# Reading a minibinder interface on a PTS EIIA protein, one mutation at a time

The binder covered a mixed surface on its target, a PTS EIIA type-2 domain-containing protein from Eubacteriales. Helices there exposed leucine, alanine and valine side chains, bordered by strands and loops carrying polar, charged and aromatic groups. The binder, a helical protein of 90 residues, met this surface mainly through its second and third helices.

Target sequence: MDTLIKREKIFDNIIVPSGTKKEAIKIISRLCATHRLLDESTLEEAFWKREEWDPTGCGDGIAIPHALVRKTNKVQLAVIRFRYPIEWDAFDGKPVSVAFAIIAPEETGQEKYLSFLARLARKLVDEEFIESFRKCRNEEEMYEYLLSVF

Starting binder sequence: PPRWRRALARTRAFIEANGLDDLIGFFDAFARRLERARTPETFGELYGVAINVYRRYLYHAVTPILRARAEAVARMIDALKLARAYKESQ

Computed backbone of the complex, before any changes:
């Protein structure tokens, strides 16, 4: 099974000084950037392009920002829990505390991305998943829990 | 059975008939949560996840199978709306 959950993509206690979605996306992009495949500016543009089409806030403090990029053939998940809530224009009007950020191949017909989105959605509608995730105290507990259920 | 339950059953059949196997897990979790849904908050949470999935699938819906993916989620949302209307009338 592909290792979807990677410890280096799990971030807790992240501060976005302005509390804005625009700065949050920039910070997420910086956290996810690599020099070999994906740089910060490429990711920021990709996340923002999706976000501008329709806000990715799902409600109840959760957002699922998406970046479609050319320099990868794999779907990646980064999980960012913010120290302070972010104004994200979420469906329910509530600010966001957790982003499940998806980085996926840009090519159309990439079934991997669409299947991953279904897997993530399955968890996001599961009360037990959300409850257990919120009880995680730090990055290590978040990583261990996510690895155990994904 | 109430209309929303029939809508869920037809949606599951549609998913199966179109070979959308990777959606079964999402559908089943959604349906289980919808069975227990009682508050505007729960209906809103289910809607928020489903509409985000739907809009992304719709963006990529350039073949019949990709359109079927989007249609499956649209039917889930329709069943949610029927369930909410039914349960709020009780």
């Amino acid at each position: 099974m592909d290792t979807l959950i990677k410890r280096e993509k799990i971030f807790d206690n992240i501060i976005v000084p302005s509390g804005t979605k625009k700065e949050a996306i920039k910070i997420i992009s910086r956290l996810c950037a690599t020099h070999r495949l994906l740089d910060e500016s490429t990711l920021e543009e990709a996340f923002w392009k999706r976000e501008e089409w329709d806000p990715t806030g799902c409600g109840d403090g959760i957002a699922i920002p998406h970046a479609l990029v050319r320099k990868t053939n794999k779907v990646q998940l980064a999980v960012i829990r913010f120290r302070y809530p972010i104004e994200w224009d979420a469906f329910d009007g509530k600010p966001v505390s957790v982003a499940f950020a998806i980085i996926a191949p840009e090519e159309t017909g990439q079934e991997k991305y669409l299947s991953f989105l279904a897997r993530l959605a399955r968890k996001l509608v599961d009360e037990e998943f959300i409850e257990s995730f919120r009880k995680c105290r730090n990055e290590e507990e978040m990583y261990e829990y996510l690895l155990s259920v994904f | 059975p109430p209309r929303w339950r029939r809508a869920l059953a037809r949606t599951r059949a549609f998913i199966e008939a179109n070979g959308l196997d990777d959606l079964i897990g999402f559908f089943d979790a959604f349906a289980r949560r919808l069975e227990r849904a009682r508050t505007p908050e729960t209906f809103g949470e289910l809607y928020g996840v489903a509409i985000n999935v739907y809009r992304r699938y719709l963006y990529h819906a350039v073949t019949p199978i990709l359109r079927a993916r989007a249609e499956a989620v649209a039917r889930m949302i329709d069943a949610l709306k029927l369930a909410r209307a039914y349960k709020e009338s009780q």

All structures here were modeled, so every effect on binding is a prediction rather than a measurement. Each step made one mutation in the binder and was compared with the parent sequence, meaning the best design up to that point.

## Step 1: p.Phe26Trp

The mutation p.Phe26Trp was predicted to diminish binding sharply. In helix 2, the binder's Phe26 had rested against target Ala121, Arg122 and Val125. With tryptophan, the binder could not be placed reliably, so no new contacts were available to explain the loss. Phenylalanine stayed.

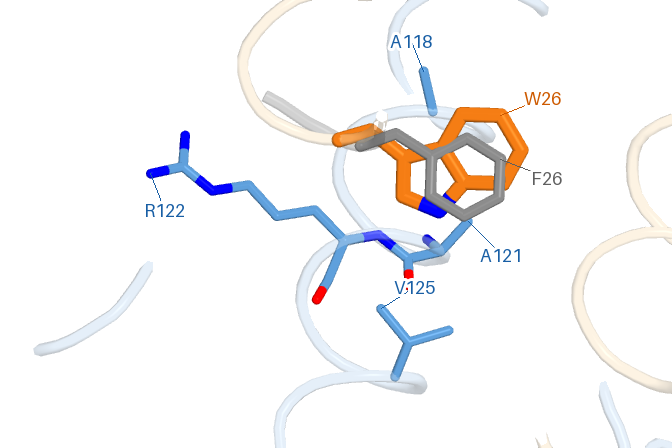
The p.Phe26Trp variant laid onto the parent's pose, with the old side chain gray, the new one orange, and target Ala121, Arg122 and Val125 blue. Only one of the repeated predictions is pictured each time, with dashes for its possible hydrogen bonds; only those that persist from model to model count as bonds in the text.

## Step 2: p.Arg56Val

Predicted affinity was much higher with p.Arg56Val, in helix 3. Arginine had contacted target Leu68, Tyr113 and Leu117 and hydrogen-bonded to that tyrosine, but its positive charge lay near target Arg50. Valine sat against target His66, Tyr113 and Leu117. Removing the repulsion while filling the site with a compact nonpolar group probably outweighed the lost hydrogen bond. This variant became the parent sequence.

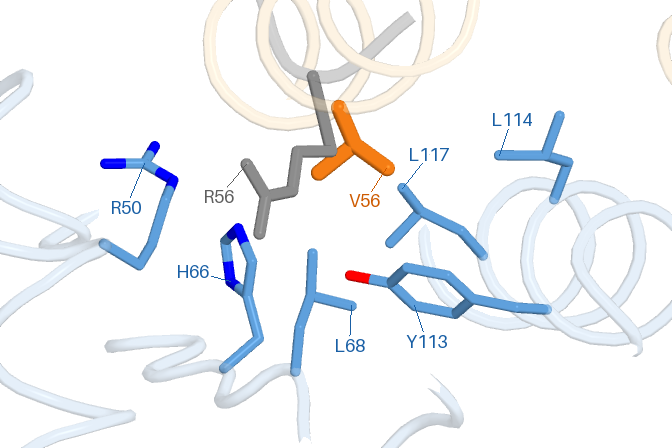
The p.Arg56Val site among target Arg50, His66, Tyr113 and Leu117.

## Step 3: p.Ile65Lys

In helix 4, p.Ile65Lys left predicted affinity about the same and was not kept. Neither side chain made a lasting contact with the target, which may be why the added charge mattered little.

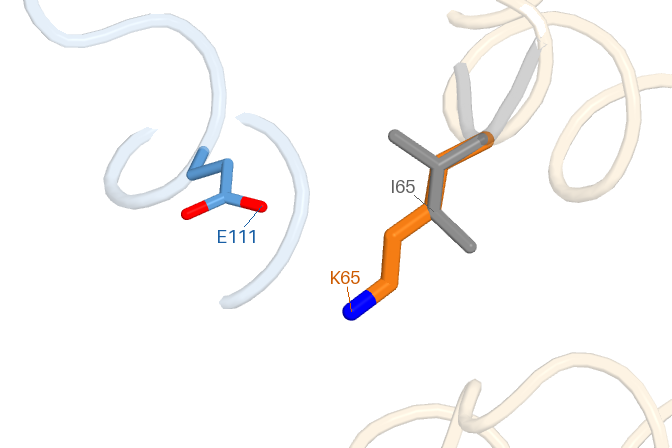
The p.Ile65Lys site with target Glu111.

## Step 4: p.Arg55Asn

Predicted binding hardly moved with p.Arg55Asn. This helix 3 arginine had lain against target Arg50 and Trp53 and formed a salt bridge with Asp54, whereas asparagine only grazed target Arg50 and Asp54. The bridge apparently brought little net benefit, and the parent sequence stood.

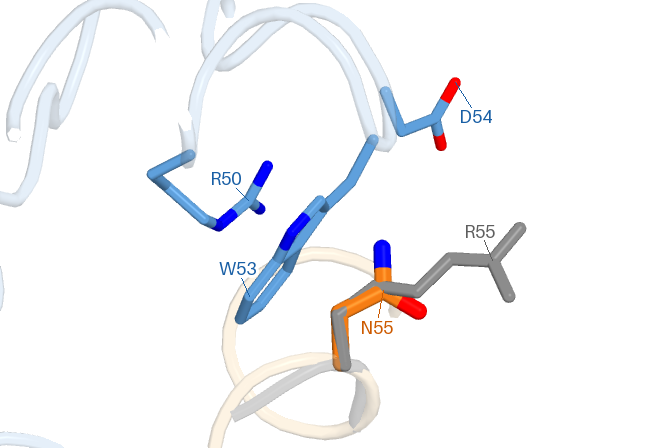
A view of p.Arg55Asn beside target Arg50, Trp53 and Asp54.

## Step 5: p.Arg55Lys

At the same position, p.Arg55Lys was predicted to be roughly neutral. Lysine, also long and positive, preserved the salt bridge to target Asp54 and the contact with Trp53, while binder His60 gained a contact with target Tyr113. Arginine was retained.

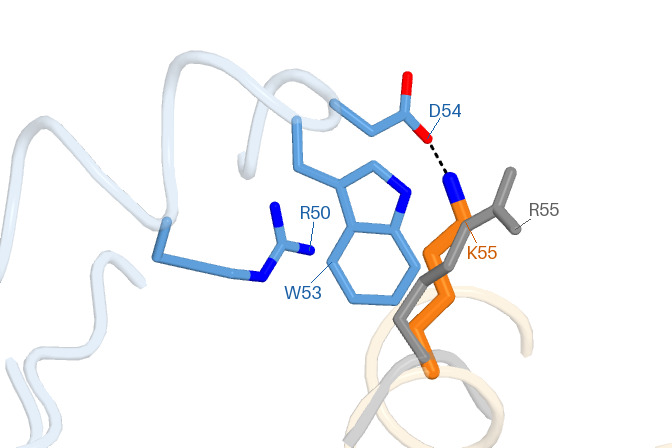
Target Arg50, Trp53 and Asp54 around p.Arg55Lys.

## Step 6: p.Val53Phe

With p.Val53Phe, predicted affinity was far lower, and the mutation was discarded. Valine, in helix 3, had touched target Leu117, and the ring also reached Ile64 and Ala121. Contacts shifted along the helix: target Cys58 met binder Asn52 but lost binder Val49, and binder Glu45 left target Gly59. The bulky ring may have disturbed how the whole helix sat.

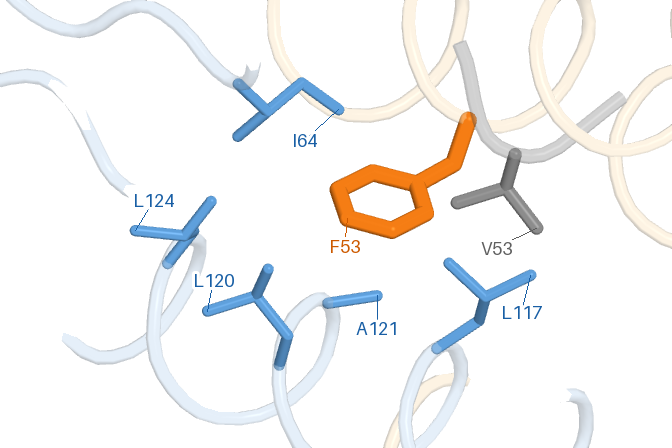
The p.Val53Phe site facing target Ile64, Leu117 and Ala121.

## Step 7: p.Val56Leu

Lengthening the side chain through p.Val56Leu was predicted to diminish binding. Leucine still met target His66 and Leu117 but exchanged Tyr113 for Arg50. Since both side chains are nonpolar, size and shape seemed to matter here as well as charge. Valine remained.

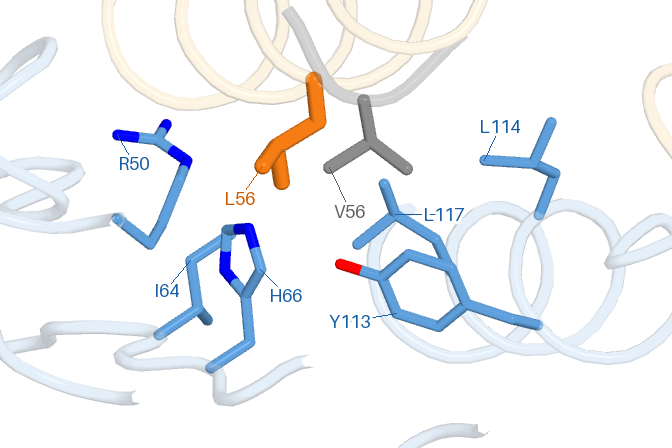
A view of p.Val56Leu with target Arg50, His66, Tyr113 and Leu117.

## Step 8: p.Ala29Met

The helix 2 mutation p.Ala29Met made little difference to predicted affinity. Alanine had only brushed target Arg122 and Val125, while methionine lay against both and reached Asp126. The cost of ordering a flexible side chain may have offset the extra contact. It was not carried forward.

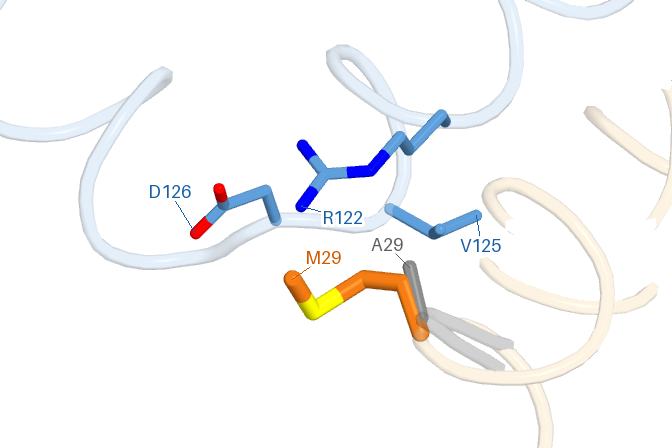
Target Arg122, Val125 and Asp126 beside p.Ala29Met.

## Step 9: p.His60Ser

Predicted affinity was lower after p.His60Ser, so histidine stayed. From late in helix 3, it had contacted target Gln110 and Leu114, of which serine kept only the leucine. Binder Asp22 also lost its packing against target Ser115. Serine was probably too short to cover the same surface as the ring.

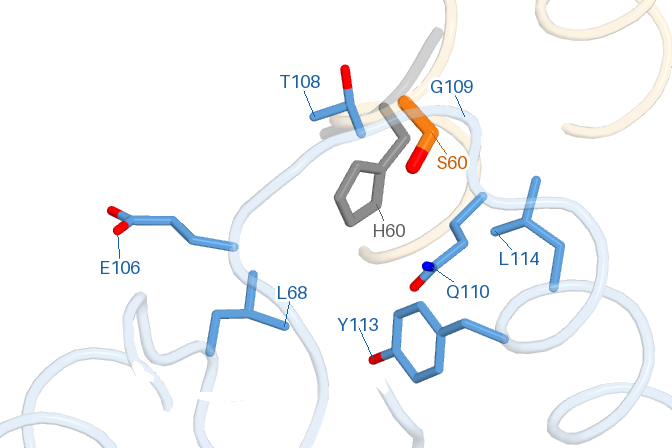
The p.His60Ser site with target Gln110, Tyr113 and Leu114.

## Step 10: p.Phe30Gly

Removing a ring with p.Phe30Gly was predicted to diminish binding, and the parent sequence stood. The contacts did not explain this, since both residues merely skimmed target Val125. Flexible glycine may have destabilized helix 2 or left a gap within the binder.

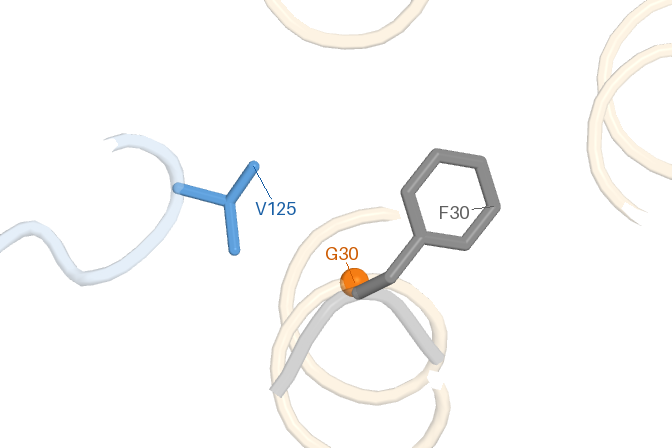
A view of p.Phe30Gly near target Val125.

## Step 11: p.Arg33Leu

Predicted affinity was far lower with p.Arg33Leu, which was dropped. The helix 2 arginine had formed a salt bridge with target Glu127 and a hydrogen bond to the backbone of target Val125. The leucine variant gave no dependable bound arrangement, plausibly because a hydrocarbon side chain can supply neither interaction.

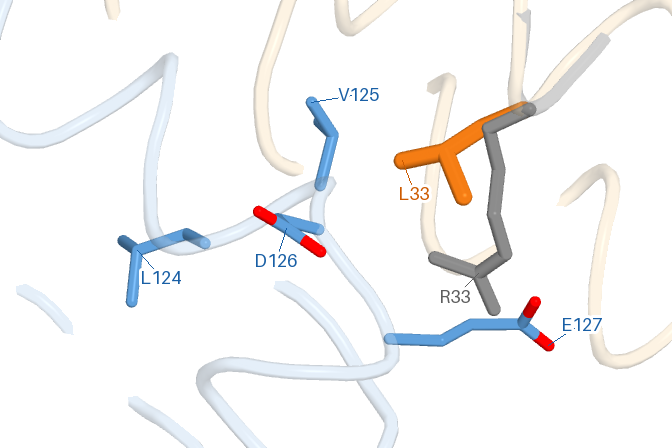
The p.Arg33Leu variant overlaid on the parent's pose, with target Val125 and Glu127.

## Step 12: p.Val49Glu

Introducing an acid through p.Val49Glu was predicted to diminish binding greatly. Valine, in helix 3, had nestled among target Cys58, Ala121, Leu124 and Val125. With glutamate, the binder's placement became uncertain, probably because burying a charge in such a nonpolar patch is costly. Valine was kept.

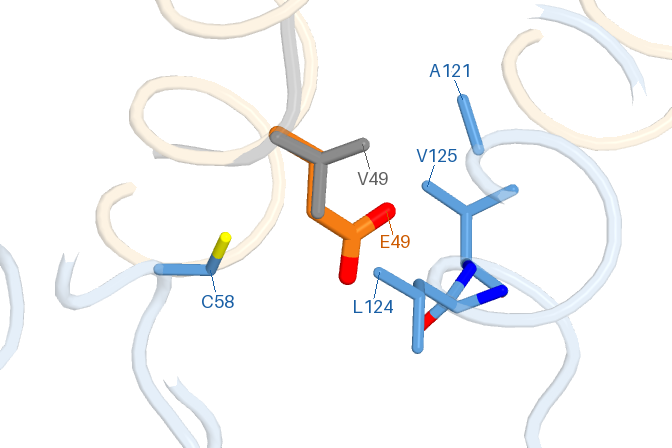
The p.Val49Glu variant overlaid on the parent's pose, with target Cys58, Ala121, Leu124 and Val125.

## Step 13: p.Gly48Ile

The p.Gly48Ile variant had lower predicted affinity and was set aside. Isoleucine pressed against target Cys58 and Phe91, which glycine had scarcely reached. Elsewhere in helix 3, binder Tyr47, Arg55 and Val56 lost contact with target Phe91, Trp53 and His66, respectively. The added bulk seemed to come at its neighbors' expense.

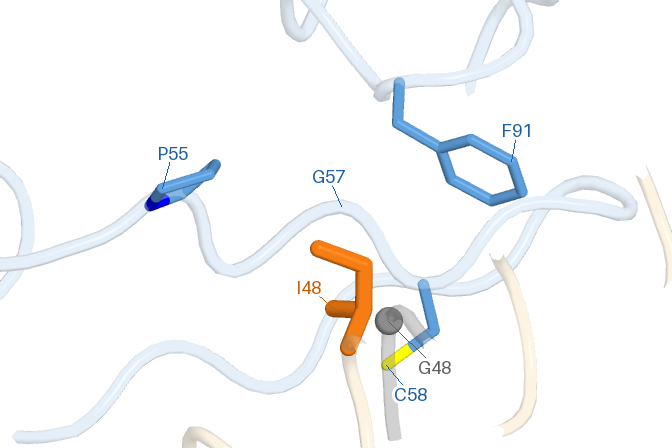
Target Cys58 and Phe91 next to p.Gly48Ile.

## Step 14: p.Glu45Ala

Early in helix 3, p.Glu45Ala was predicted to boost binding. Glutamate had touched target Gly59 and Asp60, holding its negative charge near both Asp60 and Asp92. Alanine kept only the contact with target Gly59. Meanwhile, binder Arg33 gained a salt bridge with target Asp60, and binder Glu41 met target Lys94. Removing the acid probably relieved repulsion and let the arginine approach. This variant became the parent sequence.

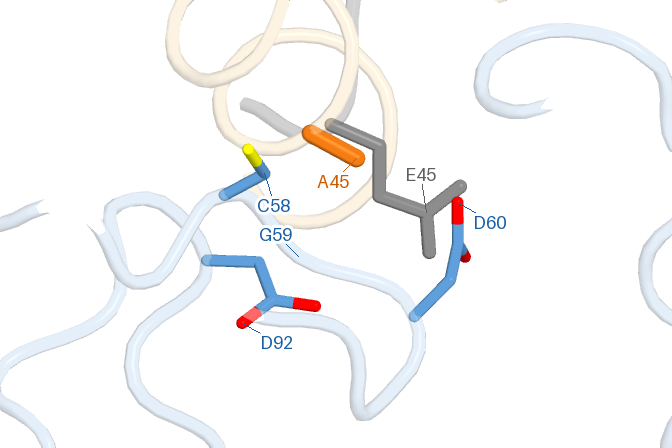
The p.Glu45Ala site with target Gly59, Asp60 and Asp92.

## Step 15: p.Tyr59Arg

Predicted affinity held about level with p.Tyr59Arg, in helix 3. Like tyrosine, arginine contacted target Leu68 and hydrogen-bonded to the backbone of Glu106, although it lost target Thr108. Another long hydrogen-bond donor apparently served about as well, and tyrosine stayed.

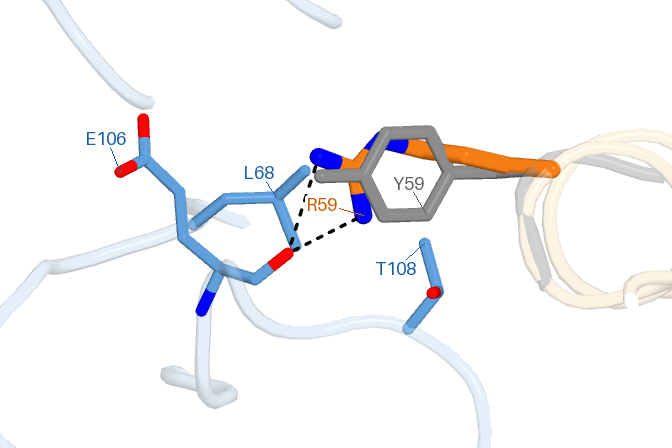
A view of p.Tyr59Arg with target Leu68, Glu106 and Thr108.

## Step 16: p.Phe26Trp

Repeated on the current parent sequence, p.Phe26Trp left predicted affinity essentially unchanged and was not adopted. Tryptophan retained target Ala121 and Arg122 but lost Val125. Among other shifts, binder Asn52 gained a hydrogen bond to the backbone of target Pro55, and binder Val49 lost target Leu124. Unlike in step 1, the binder now carried Val56 and Ala45, which together may have helped it accommodate the larger ring.

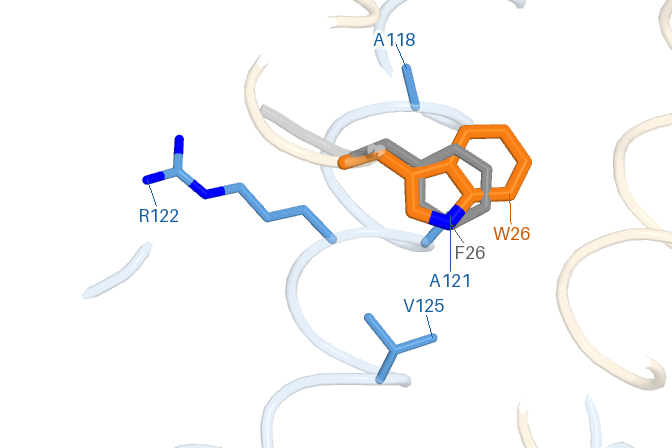
Target Ala121, Arg122 and Val125 around p.Phe26Trp.

## Step 17: p.Arg33Lys

No appreciable change in binding was predicted for p.Arg33Lys. Lysine maintained the salt bridge to target Asp60 and leaned on target Val125 instead of Glu127. Set beside the leucine result on an earlier parent, this suggested that positive charge was the useful feature. Arginine remained.

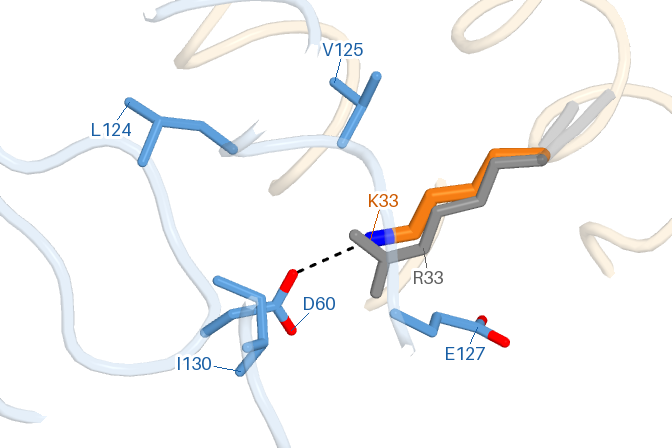
The p.Arg33Lys site with target Asp60, Val125 and Glu127.

## Step 18: p.Val53Leu

With p.Val53Leu, predicted affinity was similar, so valine stayed. Both side chains contacted target Leu117, and binder Asn52 gained a hydrogen bond to the backbone of target Pro55. Leucine may have fitted more easily than the rigid phenylalanine ring, though that was tested on a different parent.

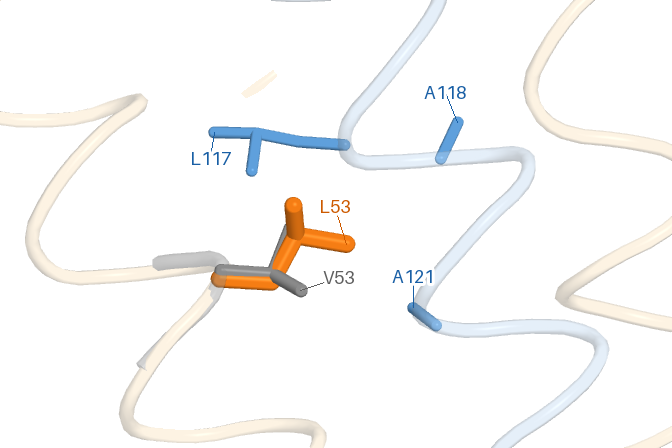
A view of p.Val53Leu facing target Leu117, Ala118 and Ala121.

## Step 19: p.Arg55Tyr

The mutation p.Arg55Tyr had little predicted effect on binding and was not kept. Tyrosine still touched target Trp53, lost Arg50, and replaced the salt bridge to Asp54 with a hydrogen bond. As with asparagine, a positive charge appeared dispensable here.

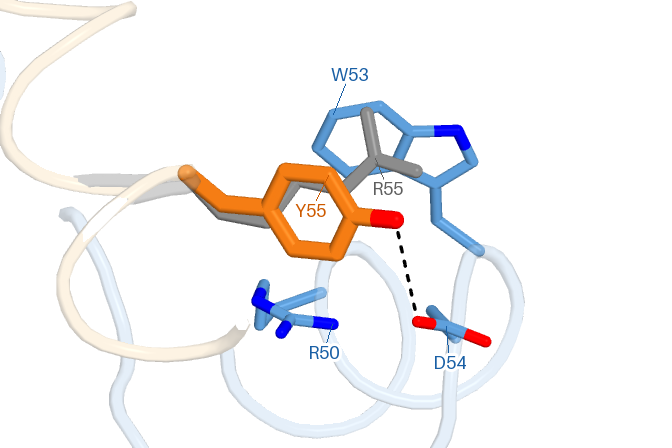
Target Arg50, Trp53 and Asp54 beside p.Arg55Tyr.

## What the predictions favored

The best design was the variant from step 14, carrying p.Arg56Val and p.Glu45Ala. Its predicted affinity was much higher than that of the starting binder, and its interface was modeled with confidence.

Final binder sequence: PPRWRRALARTRAFIEANGLDDLIGFFDAFARRLERARTPETFGALYGVAINVYRVYLYHAVTPILRARAEAVARMIDALKLARAYKESQ

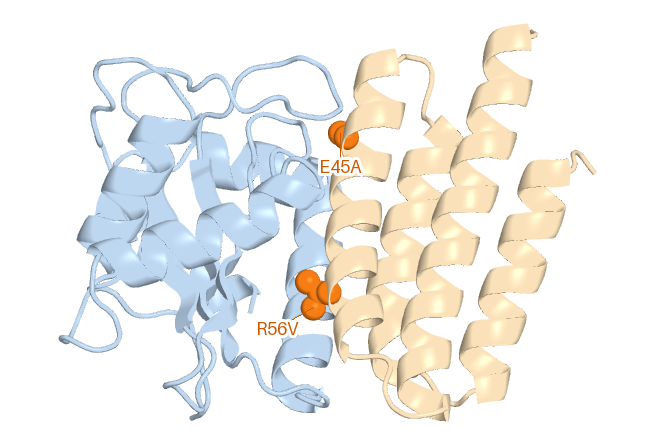
The whole final complex, with the target pale blue, the binder pale orange, and the side chains from p.Glu45Ala and p.Arg56Val as orange spheres.

The predictions favored a closely fitted nonpolar center. Binder Phe26, Leu46 and Val49 covered the patch around target Val125, while binder Val53 and Val56 met target Leu117. Modest size suited this region: valine did best at binder position 56, valine or leucine served at 53, and glycine outperformed isoleucine at 48.

Around that center, the models favored a positive side chain at binder position 33, near target Asp60 and Glu127, and a small neutral one at 45. Histidine was preferred to serine at binder position 60, and phenylalanine to glycine at 30. Binder positions 29, 55, 59 and 65 tolerated the replacements tried.

The features to avoid, by these predictions, were a positive charge at binder position 56 beside target Arg50, an acid at 45 beside target Asp60 and Asp92, a buried charge at 49, and excess bulk at 48 or 53, where helix 3 lay close against the target.